Side-chain edits in a minibinder for a bacterial KOW domain protein

The target is a bacterial KOW domain-containing protein, or possibly one domain of it: MSSKIQIGDHVKIHLGSKHGDKAGWYEGKVIKIDPYSKHRSFYWVELDESAQTILNIKQISVFNPKNIEKIEE

The starting design is an 83-residue minibinder: DPDFDAMSIEELKRVTIRVARRAAKSERLRRRYENTMERLIRALARIMDHVKLSEKEEELVQDMATVLKNVALGNPFGINALN

Predicted structure:
């Protein structure tokens, strides 16, 4: 069964081709969820160390549900 | 005070980029534009709730809202990707 993304979940987030050579999937942990509607939330993701180095940011907000996926442990 | 609900998506894109760039310059400007950015995010959200968008339009509107949210919280990531 699919599960809802929760605070603390290990996730991957997607940056589209507009980001050039930084496009792709990056791993992190959900640290905050700001609900917008029943099916849409802003997810705050603290990026893992390699992603932080590549993107030069520690955390990022993701809104599009196609751009965030739970990684099952 | 601009009426964001009367603007086209292209007008909203131009306003989003301008406001996000200004708010990214300093903590004082971020705080100054905080309410404007929130009003923009809410207008973009209303478009997503009430207007049928092409896949490309929906992606752009979501990207604009994402950039504004990140800038409002002190992370000016992705502004240039909106162009």
């Amino acid at each position: 069964m699919s599960s809802k993304i929760q605070i603390g979940d290990h996730v991957k987030i997607h940056l589209g081709s507009k980001h050039g050579d930084k496009a792709g999937w990056y791993e992190g942990k959900v640290i905050k969820i700001d609900p917008y509607s029943k099916h849409r939330s802003f997810y705050w993701v603290e990026l893992d160390e390699s992603a932080q180095t590549i993107l030069n940011i520690k955390q990022i907000s993701v809104f599009n549900p196609k751009n965030i996926e739970k990684i099952e442990e | 005070d601009p009426d964001f609900d009367a603007m086209s998506i292209e007008e909203l894109k131009r306003v989003t980029i301008r406001v996000a760039r200004r708010a990214a310059k300093s903590e004082r400007l971020r705080r100054r534009y905080e309410n404007t950015m929130e009003r923009l995010i809410r207008a973009l959200a209303r478009i997503m709730d009430h207007v049928k968008l092409s896949e490309k339009e929906e992606e752009l509107v979501q990207d604009m809202a994402t950039v504004l949210k990140n800038v409002a919280l002190g992370n000016p990531f992705g502004i240039n990707a909106l162009n």

The site lies mostly on the target's strands and loops. It mixes aromatic side chains (Y36, F42, W44 and F63) with aliphatic ones (L15, I57 and I60) and charged ones (K18, D34 and R40). The binder meets it with its second and third helices and the loop that follows them. Nobody has measured binding here, and every structure and outcome below is a computer prediction. Each variant is made from the best design so far, the working design, and compared with it.

With L73G, is predicted binding to the target tightened or loosened? Tightened, by the look of it. In the binder's third helix, L73 rests against the target's W44, which glycine hardly reaches. With the leucine gone, binder K69 settles against target W44 and S61, so a bulky side chain at 73 may get in the way of a better fit nearby. L73G enters the working design.

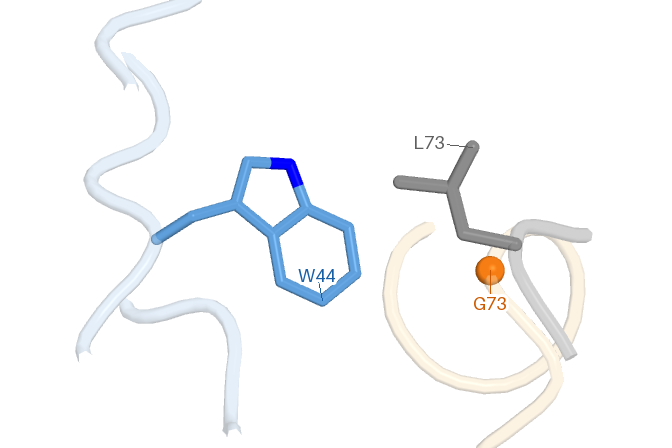
L73G beside target W44, with the old side chain in gray, the new one in orange and the target in blue. Throughout, dashed lines are the polar contacts of just the one model drawn; the description keeps to bonds found in a majority of the models.

Say we engineer E38M into the binder. Gain, loss, or no real change in predicted binding? A loss. E38, in the second helix, lies against the target's Y36 and hydrogen bonds to it. Methionine is a poor hydrogen-bond partner and finds no lasting contact, and a salt bridge from binder D49 to target R40 also disappears. The working design keeps E38.

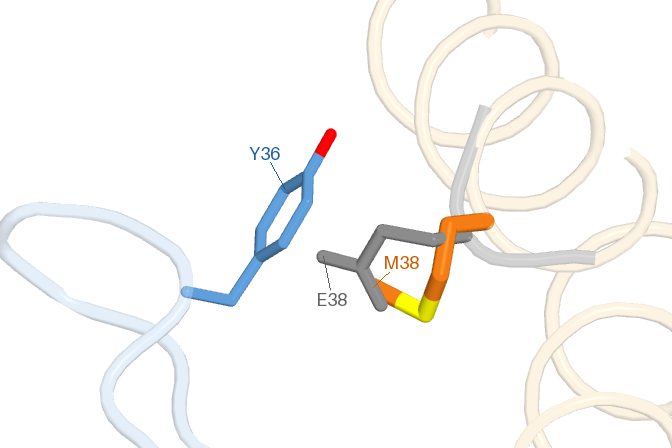
E38M shown with target Y36.

Does K69E improve modelled binding? No, it makes it worse. K69, in the third helix, forms a salt bridge with the target's D34, and glutamate puts a negative charge beside that same acidic residue. It still touches target F42, W44 and S61, and even hydrogen bonds to W44, but trading attraction for repulsion probably outweighs that. Binder E38 also loses its hold on target Y36. The lysine stays.

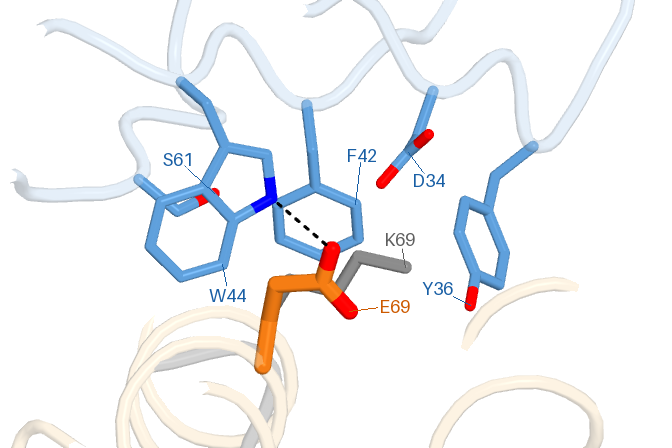
K69E among target D34, Y36, F42, W44 and S61.

With G78Y, should we expect tighter or looser binding? Looser, it seems. G78, in the binder's loop, only grazes the target's H19, while tyrosine reaches target I60. Its loop neighbors gain contacts too, but binder A65 leaves target F42, K69 leaves target S61, and D49 loses its salt bridge to target R40. The ring may be accommodated at the helices' expense, and the edit is dropped.

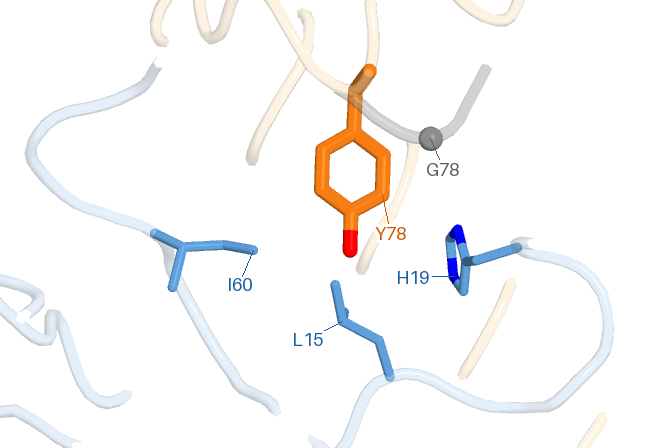
G78Y with target L15, H19 and I60.

Say we put G73F into the binder. Is the prediction a gain, a loss, or no real change? A loss. Phenylalanine leans on the target's W44 and Q59, where glycine offers almost nothing, yet binder A65 and K69 come away from target F42 and S61, respectively. Both leucine and phenylalanine fare worse than glycine, which suggests that bulk here costs more than its contacts repay. G73 remains.

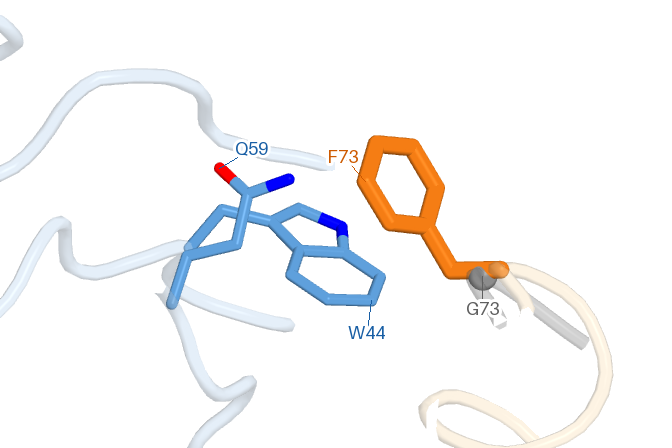
G73F next to target W44 and Q59.

Does N75V improve predicted binding? Yes, by a wide margin. In the binder's loop, N75 touches the target's I57 and hydrogen bonds to the backbone of target Q59. Valine gives up that bond and nestles against both I57 and W44 of the target. A nonpolar side chain plausibly suits this greasy pair better than an amide, which is costly to pull out of water. Farther off, binder E38 and A45 make new contacts with target Y36. N75V joins L73G in the working design.

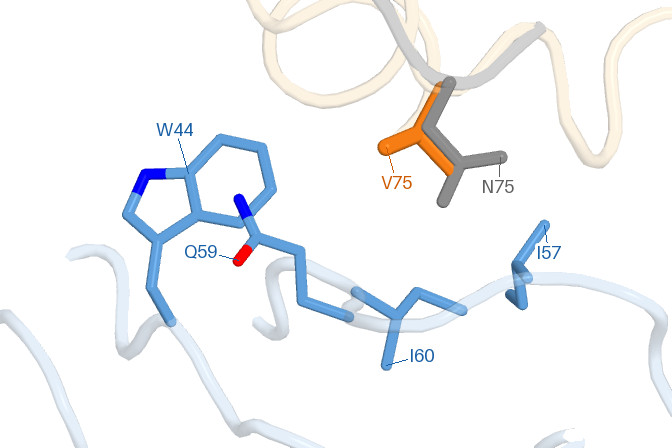
N75V with target W44, I57, Q59 and I60.

With A45I, is computed binding tightened or loosened? Tightened, and greatly. A45, in the second helix, reaches only the target's Y36, whereas isoleucine extends to target R40 and F63 as well. Binder K69 also gains a hydrogen bond to Y36. The larger, branched side chain probably fills space that alanine leaves open. The working design now carries A45I/L73G/N75V.

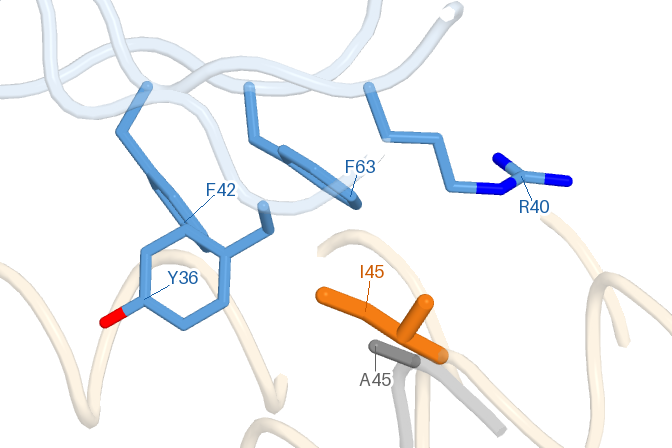
A45I among target Y36, R40, F42 and F63.

Suppose we make D49Q. Gain, loss, or no real change in expected binding? No real change. D49, in the second helix, forms a salt bridge with the target's R40, while neutral glutamine merely brushes target S37. Binder I45 and M48 lose touch with R40 too, so holding that arginine seems to matter little in this design. The working design is unchanged.

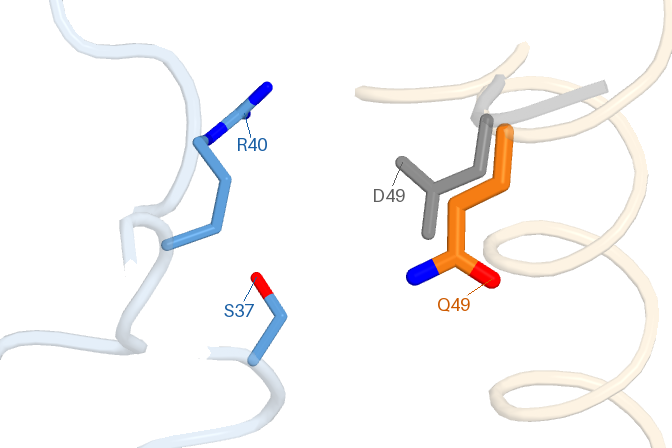
D49Q near target S37 and R40.

Does M48L improve binding in the model? No, it's roughly neutral. Methionine and leucine at this second-helix position both lie against the target's R40 and F63. The variant adds a hydrogen bond from the backbone of L48 to R40 and loses the contact between binder I45 and R40. One medium-sized hydrophobic side chain apparently stands in for the other, and M48 is kept.

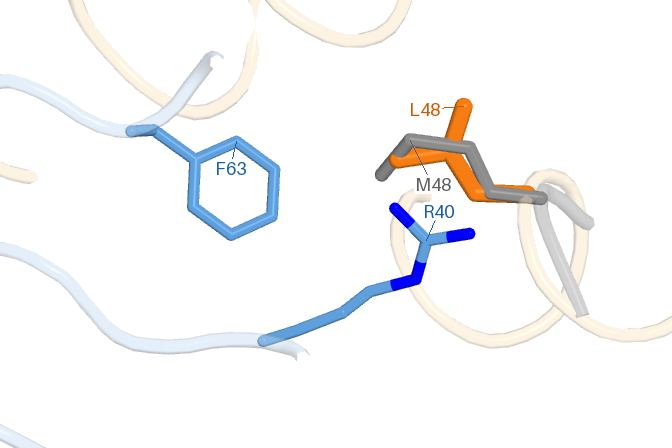
M48L beside target R40 and F63.

With N70Y, does predicted binding tighten or loosen? It loosens sharply. N70, in the third helix, sits against the target's S61 and hydrogen bonds to its backbone. Tyrosine also bonds to that backbone and spreads onto target W44 and I60. Meanwhile binder V75 loses target W44, A65 loses target F42, and I45 loses target R40. The ring seems to displace packing that already works, so N70 stays.

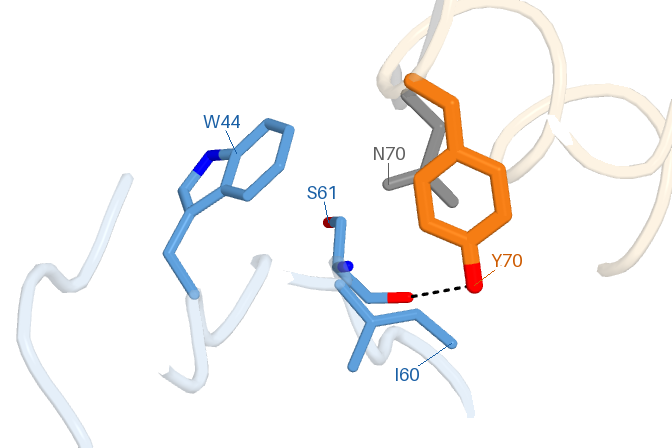
N70Y with target W44, I60 and S61.

Say we build in I45V. Gain, loss, or no real change in computed binding? No real change. Valine keeps the contact with the target's Y36 but falls short of its R40 and F63, while binder R42, M48 and D49 pick up hydrogen bonds to the target. Isoleucine's longer reach therefore looks dispensable, and what both have over alanine may be a branched hydrophobic group against Y36. The working design retains I45.

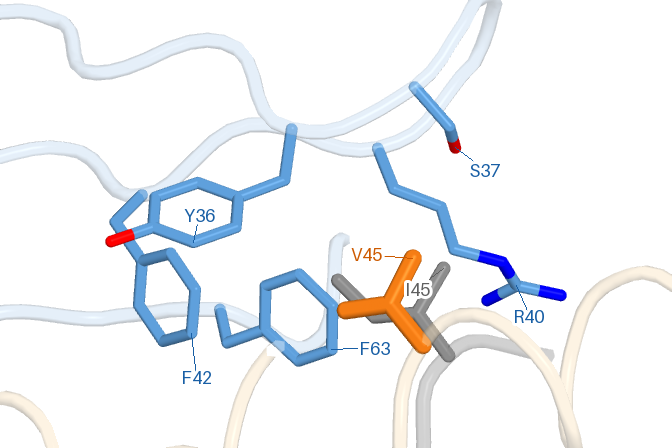
I45V among target Y36, S37, R40, F42 and F63.

Does N70F improve predicted binding? No, it makes it much worse. Phenylalanine covers the target's W44, I60 and S61 as tyrosine does, without asparagine's hydrogen bond to the S61 backbone. Binder I45, A65 and V75 lose the same contacts as in N70Y. Because tyrosine has the bond and still does badly, ring bulk is the likelier shared cause. The edit is set aside.

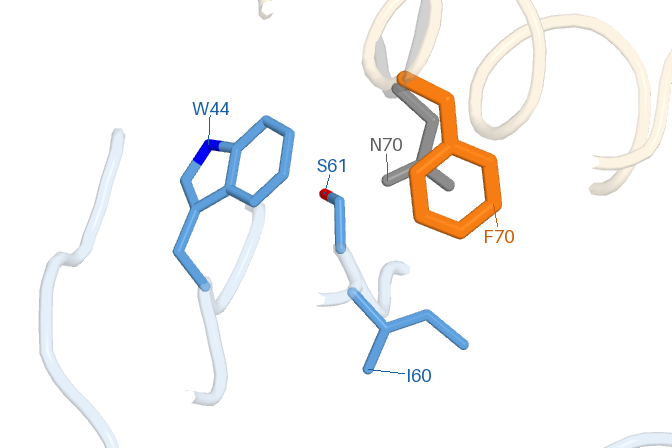
N70F with target W44, I60 and S61.

With I41A, is modelled binding tightened or loosened? Loosened, and by a lot. I41, in the second helix, presses on the target's Y36 and F42, while alanine scarcely meets Y36. Contacts around target R40 rearrange, with binder E58 and Q62 taking over from I45, M48 and D49. Binder I45 now touches F42, but that apparently cannot replace the hydrophobic cover lost from the aromatic rings. I41 is kept.

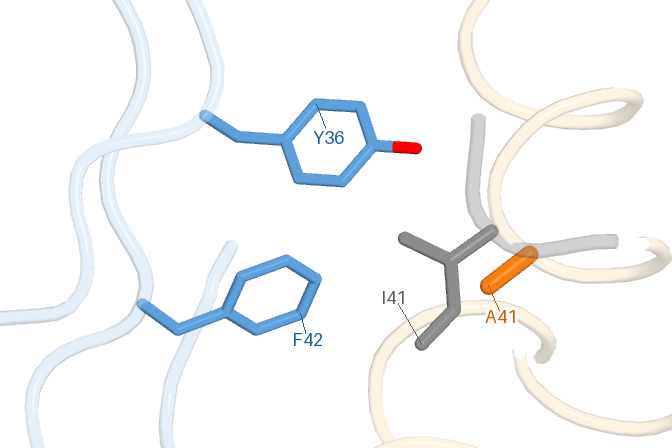
I41A beside target Y36 and F42.

Say we introduce Q62V. Gain, loss, or no real change in predicted binding? A loss. Q62, in the third helix, lies along the target's F63 and N64 and hydrogen bonds to N64. Valine holds on to F63 alone. In addition, binder A65 comes off target F42 and F63, and I45 comes off target R40. This variant by itself cannot tell us which loss matters. Q62 stays.

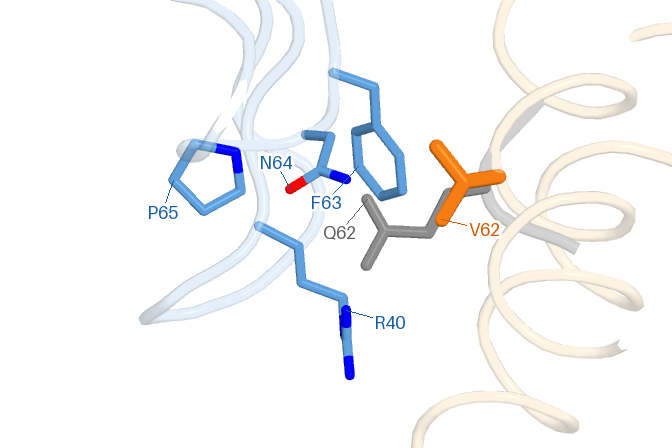
Q62V with target R40, F63, N64 and P65.

Does Q62I improve expected binding? No, it comes out about even. Isoleucine touches the target's N64 but gives up both the hydrogen bond and the contact with target F63, leaving the rest of the interface intact. The missing bond alone is thus unlikely to explain the valine result. The working design stays as it is.

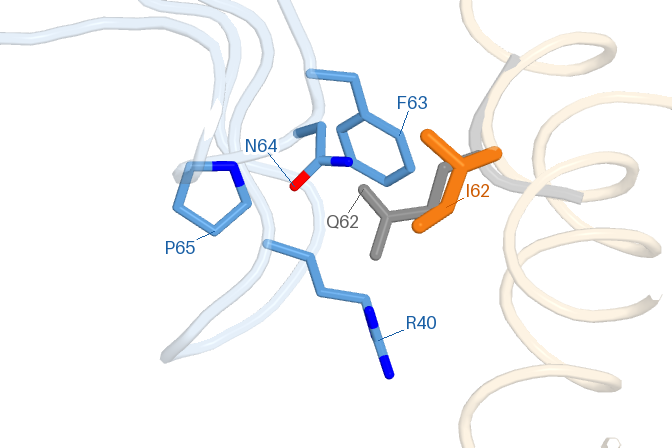
Q62I with target R40, F63, N64 and P65.

With Q62S, is predicted binding tightened or loosened? Seemingly neither. Serine only skims the target's F63 and N64. Binder A65 loses target F63 and I45 loses target R40, while the backbone of binder M48 gains a hydrogen bond to R40. Among the edits at 62, only valine pulls A65 off target F42, which may be why only valine hurts, though the contacts do not settle it. Q62 remains.

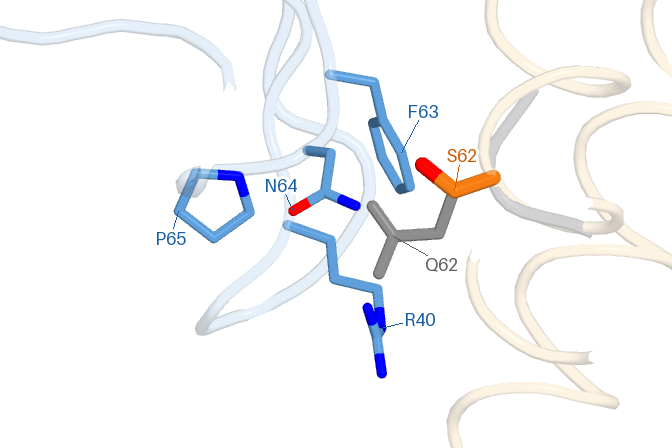
Q62S with target R40, F63, N64 and P65.

The best design of the series carries A45I/L73G/N75V and is predicted to bind far better than the start, with a confidently modelled interface: DPDFDAMSIEELKRVTIRVARRAAKSERLRRRYENTMERLIRALIRIMDHVKLSEKEEELVQDMATVLKNVAGGVPFGINALN

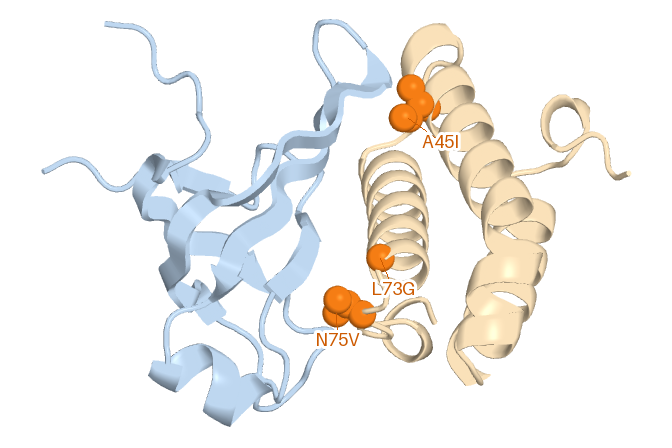
The whole final complex, with the target in pale blue, the binder in pale orange and the A45I/L73G/N75V edits as orange spheres.

What the predictions favor against this target is well-fitted, branched hydrophobic side chains on its aromatic surface. In the binder's second helix, that means isoleucine at 41 against target Y36 and F42, and isoleucine or valine at 45 against Y36, with alanine much poorer at either position. In the binder's loop, it means valine at 75 against target W44 and I57.

Among the binder's polar residues, the predictions favor glutamate at 38 for target Y36, lysine at 69 for target D34, and a compact asparagine at 70 by target S61. There is more freedom elsewhere: binder position 48 accepts leucine, 49 accepts glutamine, and 62 accepts isoleucine or serine, though valine does worse. The things to avoid on the binder are a negative charge at 69, aromatic rings at 70, and bulky replacements for glycine at 73 or 78. Large side chains at 70, 73 and 78 all find contacts of their own, yet predicted binding suffers, so a new contact has to be weighed against what the rest of the interface gives up.